# Side-chain choices in a minibinder for a DUF3846 domain-containing protein

An isoleucine on one strand of the target, a DUF3846 domain-containing protein, offers a binder both a nonpolar side chain and a backbone open to hydrogen bonding. The starting design, an 86-residue minibinder, lays a short strand beside it and two helices across the neighboring surface. All structures and outcomes here are computed rather than measured, with each variant judged on its predicted interface.

Target sequence: MAFSEETARLIFMNELEVDIMKQIKVLRIKAHCYPEIVRIPLSLDSLQKEVSGPIQATYPWDDPVAMICNEEGKLLGCSMDNFNRTLLSDDGTPIDVIAGTFLIVGLTEDDFGSLSPELLEKYEKLFHRPEKFWVEVDASGQSHLKIDYCEPEEQ

Starting binder sequence: MLPALDFPLPFDPDDPEIFEGMLLMAGILAAFAMEDDINDASRERALASFERFLERLRERLPGTDEERRRFLARFEEALEELRRRR

Predicted complex (target, then binder):
């Protein structure tokens, strides 16, 4: 087999470029899973891969963090399986639903950045328990939407 | 903490399958905004989430013109009620 030295060198150089990209430490939150602390390259491509589409950044809290989600998340995957977490206001009131995988990232003066240990702990706790969404029909035929905590899915 | 929440749906979840997830999402967002024990700031945020989603639906909703009108009409009435409560 002619496995060229040039091909091996190109693979190595590409891996080296990924290694020197600025990495940020963030939370990744998948539907029906516990949050994960991950390191990802700070780039638009990396963020879009994480949320499986064009990103939307929102700022629901006063902390120096952003929530990164798929801009089209609520429209894509017309299924409750894609409903991920309930967004709560400061007093614990539900104000939105987040669909699909989302990230919590830090903010620096000019860009997204790593979460501090304190913010990692805060937001991991906030989103710790996965949620499920379903419909039940009662004896009278009335439909009821239910939201509750659920057991995590595994790998 | 998020207790087990129970929301009566103002619509049949078995209506056209192409709208199933969108119908449920709109119903959830409306229900959050209609909650009686919600403070003004949280109500405004919940209402904003609902309004923005409806705006996106008007732009992207699949189906026939009749199906789209029926779907949206259900939520126009809820939106008017929410605006009256402000």
């Amino acid at each position: 087999m002619a496995f060229s030295e040039e091909t091996a060198r190109l693979i190595f150089m590409n891996e080296l470029e990924v290694d020197i990209m600025k990495q940020i430490k963030v939370l990744r939150i998948k539907a029906h899973c516990y949050p994960e602390i991950v390191r990802i390259p700070l780039s638009l491509d990396s963020l879009q891969k994480e949320v499986s589409g064009p990103i939307q950044a929102t700022y629901p809290w006063d902390d120096p963090v952003a929530m990164i989600c798929n801009e089209e998340g609520k429209l894509l995957g017309c299924s409750m399986d894609n409903f991920n977490r309930t967004l709560l206001s400061d007093d614990g009131t539900p104000i939105d639903v987040i669909a699909g995988t989302f990230l919590i990232v830090g903010l620096t003066e000019d860009d997204f950045g790593s979460l501090s240990p304190e913010l990692l702990e805060k937001y991991e706790k906030l989103f710790h328990r996965p949620e499920k969404f379903w419909v039940e029909v009662d004896a009278s035929g009335q439909s009821h939407l239910k939201i509750d905590y659920c057991e995590p899915e595994e790998q | 903490m998020l207790p087990a929440l129970d929301f009566p749906l103002p619509f049949d979840p078995d209506d056209p399958e192409i709208f199933e997830g969108m119908l449920l999402m709109a119903g959830i967002l409306a229900a959050f905004a209609m909650e009686d024990d919600i403070n003004d700031a949280s109500r405004e945020r919940a209402l904003a989430s609902f309004e923005r989603f409806l705006e996106r639906l008007r732009e992207r909703l699949p189906g026939t013109d009749e199906e789209r009108r029926r779907f949206l009409a259900r939520f126009e009435e809820a939106l008017e009620e929410l605006r009256r409560r402000r």

## Round 1: Met22→Phe

Met22→Phe leaves the design about level with the start, which remains the running best. Either side chain, on the binder's first helix, rests against target Leu75, and the aromatic ring finds no additional partner.

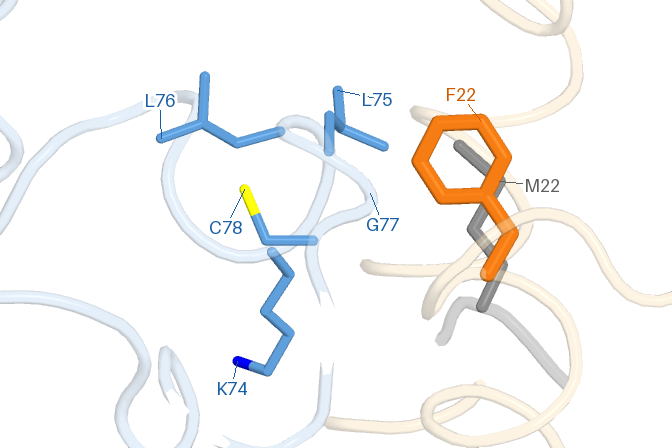
Met22→Phe near target Lys74, Leu75 and Leu76, with the old side chain gray, the new one orange and target residues blue. Dashes in these pictures mark polar contacts in a single prediction; the description keeps to bonds found in a majority of the models.

## Round 2: Leu5→Tyr

Leu5→Tyr is computed to be neutral and is not kept. This binder strand position retains its packing and backbone hydrogen bond with target Ile147. Tyrosine also reaches target Pro94 and bonds to the backbone of Gly92, but the added contacts bring no evident benefit.

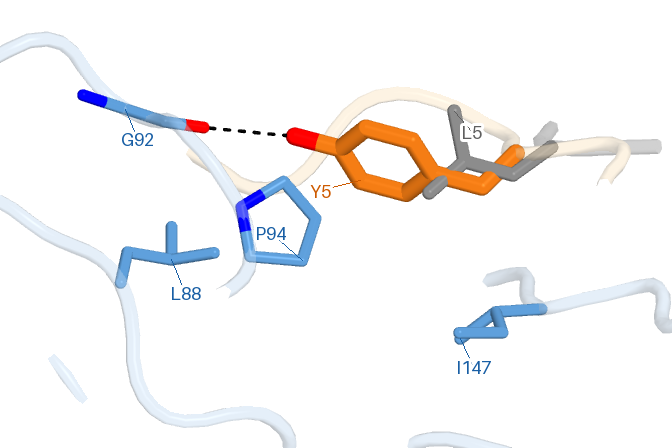
Leu5→Tyr with target Gly92, Pro94 and Ile147.

## Round 3: Ile28→Trp

Ile28→Trp is far inferior by the score and is dropped. From the first helix, isoleucine sits against target Phe83 and Leu145, whereas the tryptophan variant cannot be placed reliably on the target. The bulky indole probably does not fit this nonpolar patch.

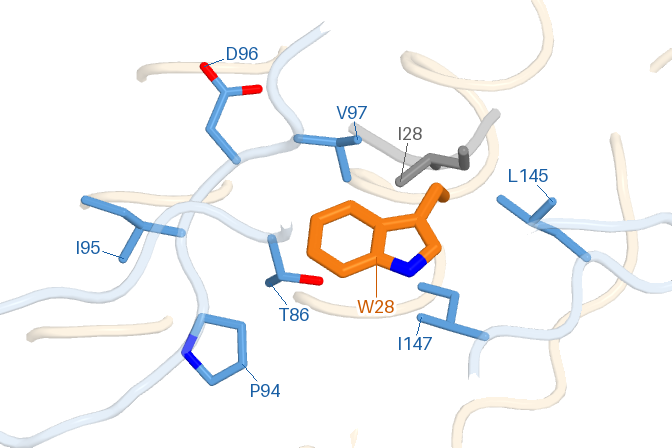
Ile28→Trp with target Val97, Leu145 and Ile147.

## Round 4: Pro3→Tyr

Pro3→Tyr is computed to be favorable, and the variant becomes the running best. Proline makes no lasting target contact and lacks the amide hydrogen used in strand pairing. Tyrosine lies against target Pro94 and Ile147 and forms a backbone hydrogen bond with Ile147, a likely source of the gain. The pairing shifts so that binder Leu5 now partners target Leu145, and elsewhere binder Arg56 bonds to the backbone of target Glu71.

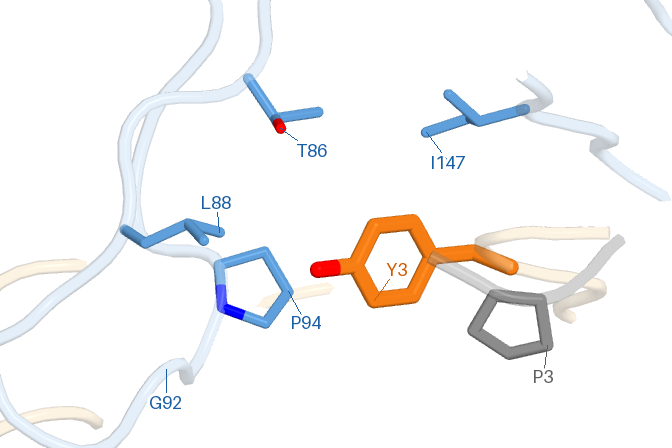
Pro3→Tyr near target Pro94 and Ile147, with the old binder laid onto the new pose.

## Round 5: Met1→Asn, Leu5→Ser and Phe53→Asp

Together, Met1→Asn, Leu5→Ser and Phe53→Asp are computed to be strongly unfavorable, and none is kept. Binder Met1 lies against target Trp134, Lys146 and Asp148, while asparagine only grazes the target. Ser5 preserves the backbone pairing with target Leu145 but loses leucine's packing. On the second helix, Asp53 still touches target Lys74 and adds a salt bridge to it. Lost nonpolar surface may outweigh the new polar bonds, though no single substitution can be blamed.

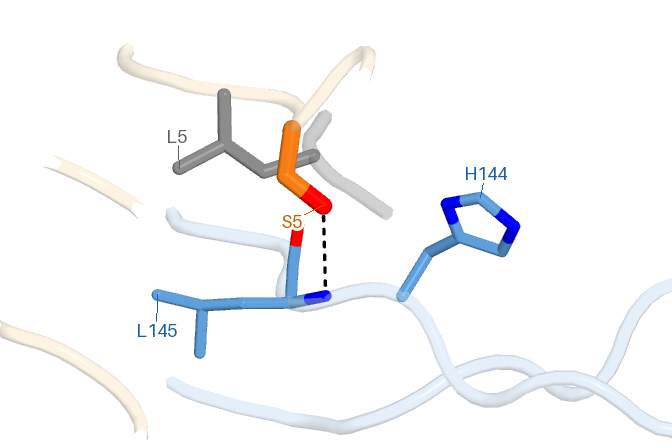
Leu5→Ser with target His144 and Leu145.

## Round 6: Asn39→Ser

The score hardly moves with Asn39→Ser, so asparagine stays. Both polar side chains hydrogen-bond to target Asp91 from the loop between the binder's helices. New contacts from binder Phe7 to target Leu145 and binder Ser42 to Asp91 make no clear difference.

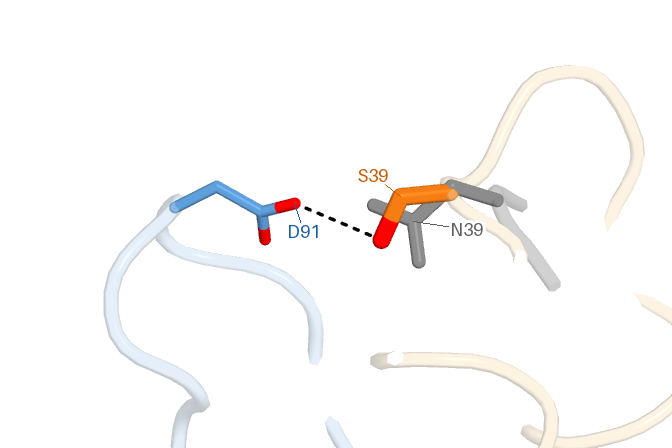
Asn39→Ser beside target Asp91.

## Round 7: Phe11→Trp, Met25→His and Phe32→Val

The variant carrying Phe11→Trp, Met25→His and Phe32→Val is far inferior by the score and is discarded. Its placement on the target is uncertain, so only the old contacts can be read. Binder Phe11 just brushes target Ser143, but Met25 meets target Lys74, Phe83 and Val97, and Phe32 nestles among target Thr86, Pro94 through Val97, and Ile147. Shrinking Phe32 or making position 25 more polar could undermine the first helix's packing, but the effects are not separated.

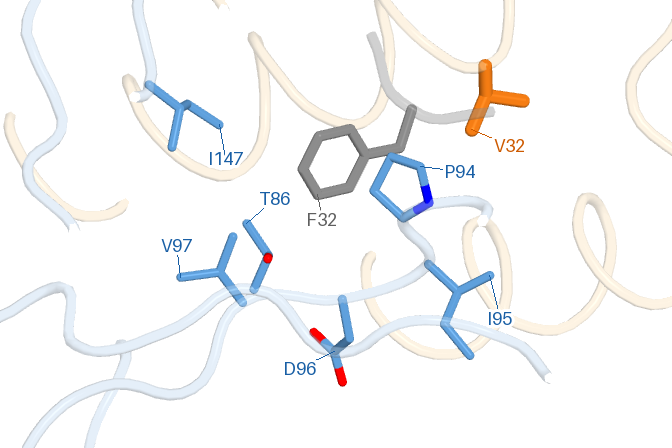
Phe32→Val near target Thr86, Pro94, Val97 and Ile147, with the variant laid onto the earlier design's pose.

## Round 8: Met25→Ile

Met25→Ile is computed to be unfavorable, and methionine is retained. Isoleucine touches the same target residues, Lys74, Phe83 and Val97, and binder Phe7 gains contact with target Leu145, so the contacts do not explain the loss. Flexible methionine may simply fit better than a β-branched side chain.

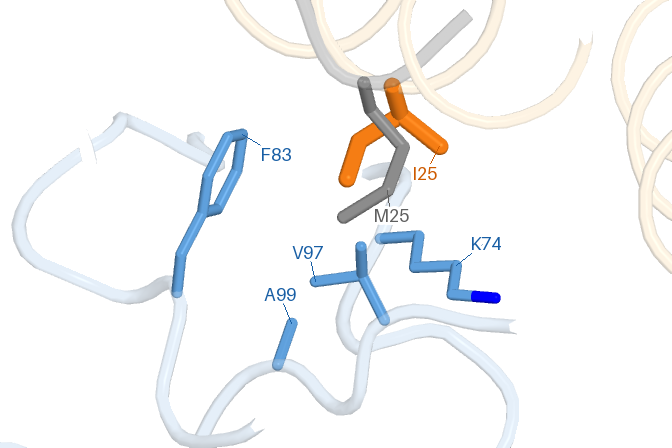
Met25→Ile with target Lys74, Phe83 and Val97.

## Round 9: Tyr3→Gly

By the score, Tyr3→Gly is inferior to the running best, which keeps its tyrosine. Glycine only skims target Ile147, Asp148 and Tyr149, giving up the ring's packing against Pro94 and Ile147 and the backbone bond to Ile147. Binder Arg56 also loses its bond to target Glu71. New contacts from binder Leu2, Asp6 and Phe7 apparently fail to compensate.

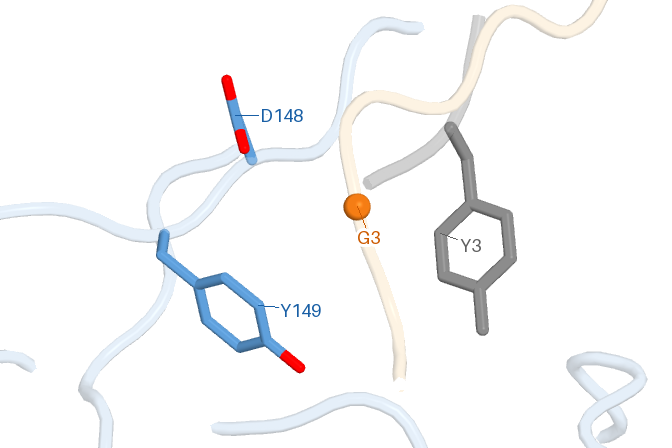
Tyr3→Gly near target Asp148 and Tyr149, with the old binder laid onto the new pose.

## Round 10: Ser49→Val

Ser49→Val comes out as unfavorable in the computation and is set aside. From the second helix, serine hydrogen-bonds to the backbone of target Ile95 and touches Asp96. Valine keeps the Asp96 contact but has no hydroxyl, so the missing bond is the likely cost.

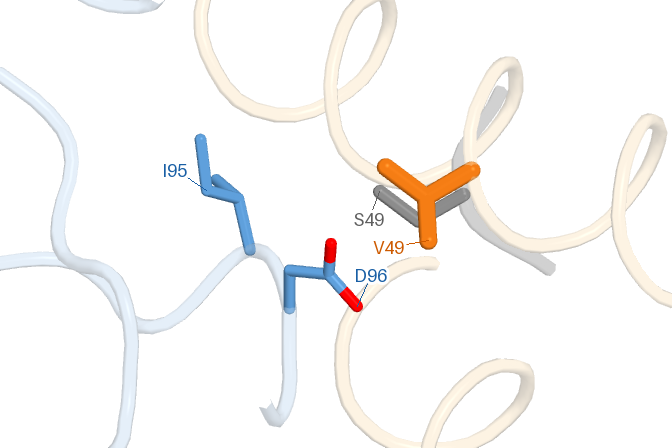
Ser49→Val with target Ile95 and Asp96.

## Round 11: Leu24→Ile

Leu24→Ile roughly ties with the running best and is not adopted. Both isomers reach from the first helix to target Met80 and Phe83, and isoleucine adds Val135. This patch seems to accept either nonpolar shape.

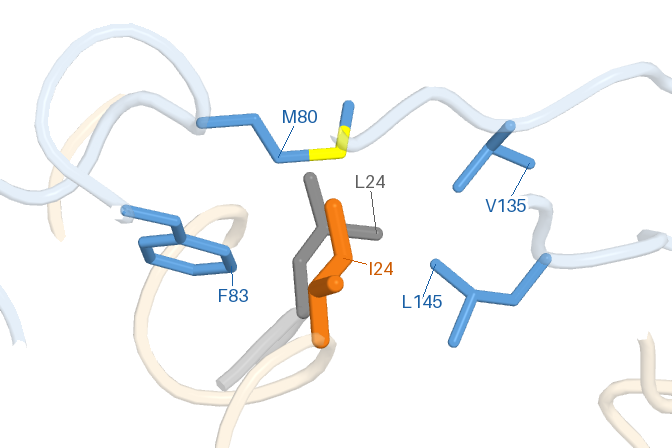
Leu24→Ile with target Met80, Phe83 and Val135.

## Round 12: Glu17→Asp

Glu17→Asp has no appreciable computed effect, and the running best stands. Neither acidic side chain in this binder loop holds a contact with the target, which may be why length matters little.

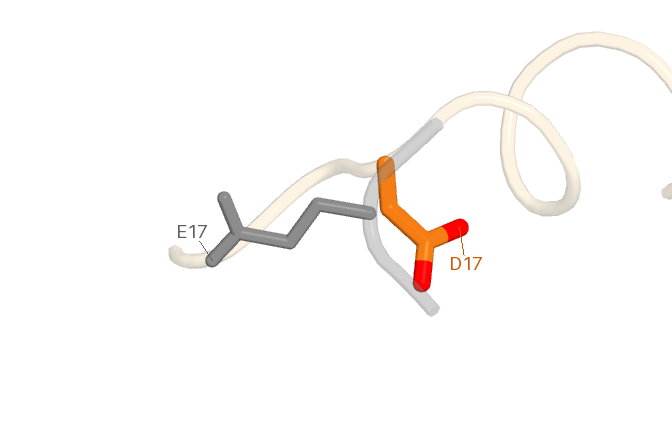
Glu17→Asp, with no target residue close enough to be drawn.

## Round 13: Leu2→Arg, Tyr3→Pro and Glu17→Pro

The combination of Leu2→Arg, Tyr3→Pro and Glu17→Pro is superior by the score, and all three enter the running best. Where leucine leans on target Glu131, Arg2 forms a salt bridge, and it also hydrogen-bonds to target Tyr149 while staying against Ile147 and Asp148. Pro3 surrenders tyrosine's contacts, and Pro17, like glutamate, has no consistent target partner. The charge pairing is a plausible cause, but proline could also stiffen the loop at position 17, and neither change is tested alone.

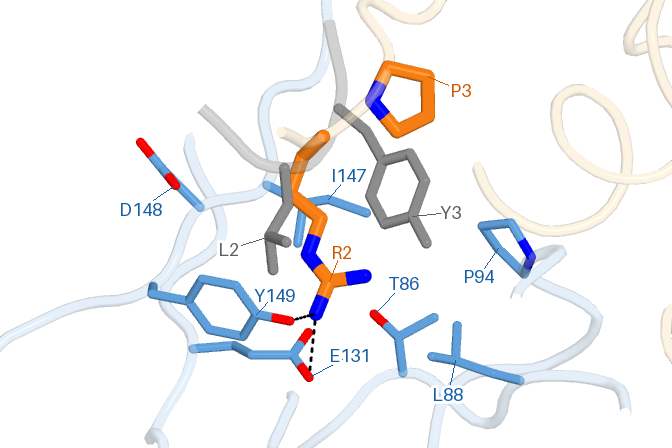
Leu2→Arg and Tyr3→Pro with target Pro94, Glu131, Ile147 and Tyr149.

## Round 14: Met22→Pro

With Met22→Pro the score is essentially unchanged, so methionine remains. Proline keeps the contact with target Leu75 and adds Leu76, and binder Met1, Pro13 and Leu24 gain packing too. Proline often disrupts helices, but it appears tolerated at this point in the first helix.

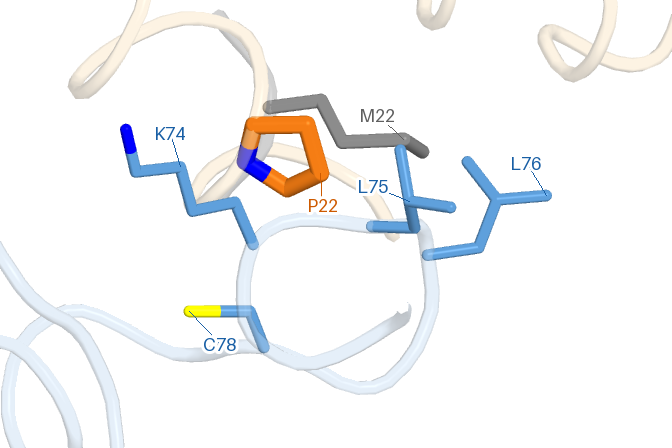
Met22→Pro with target Lys74, Leu75 and Leu76.

## Round 15: Ile28→Lys

Ile28→Lys is computed to be highly unfavorable and is rejected. Isoleucine contacts target Phe83, Val97 and Leu145 in the running best, while lysine yields no dependable model of the complex. Burying a charge among those nonpolar residues is probably costly. Taken with round 3, this suggests that both size and polarity are constrained here.

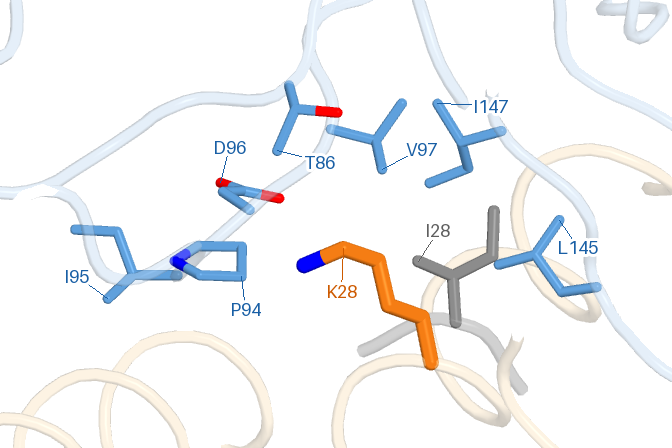
Ile28→Lys with target Val97, Leu145 and Ile147.

## Round 16: Pro3→Tyr

Pro3→Tyr, now alongside Arg2 and Pro17, is superior by the score and is carried forward. Where proline has no stable contact, tyrosine again meets target Pro94 and Ile147 and pairs with the Ile147 backbone. Binder Met1 gains contacts with target Trp134, Lys146 and Asp148. The bond from binder Arg56 to target Glu71, gained in round 4, is lost this time, so it is unlikely to explain tyrosine's benefit.

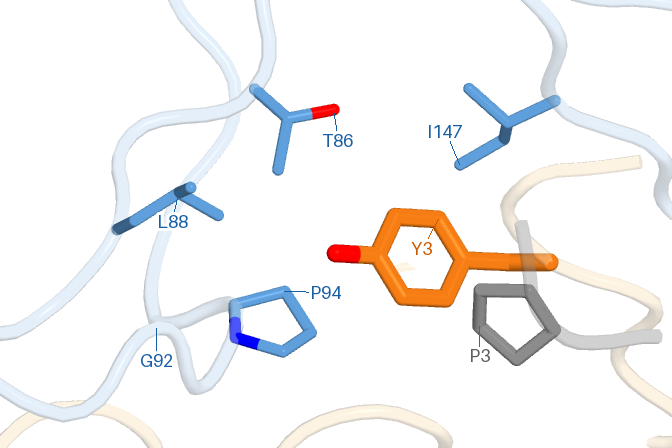
Pro3→Tyr with target Leu88, Pro94 and Ile147.

## The best design and what the target wants

The round 16 design is the overall best and is far superior to the start by the score. It carries Leu2→Arg, Pro3→Tyr and Glu17→Pro, and its interface is predicted with confidence.

Final binder sequence: MRYALDFPLPFDPDDPPIFEGMLLMAGILAAFAMEDDINDASRERALASFERFLERLRERLPGTDEERRRFLARFEEALEELRRRR

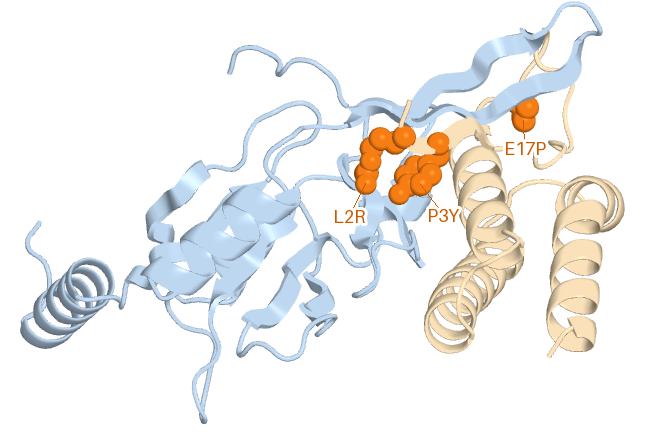
The final complex, with the target pale blue, the binder pale orange and side chains that differ from the start as orange spheres.

The predictions favor a binder strand that pairs with target Leu145 and Ile147, with tyrosine rather than proline or glycine at position 3 to cover target Pro94 and Ile147. Arginine at position 2 complements target Glu131, although its benefit is seen only together with Pro17.

On the binder's first helix, they favor nonpolar side chains facing target Phe83 and Val97: methionine over isoleucine at 25, and compact isoleucine at 28, where tryptophan and lysine are to be avoided. Phe32 also appears worth keeping, judging by its broad contacts and one combined substitution. On the second helix, position 49 is better served by serine, which can bond to the backbone of target Ile95, than by valine.

Binder positions 5, 17, 22, 24 and 39 tolerate the single substitutions tried, but extra contacts there do not by themselves improve predicted binding.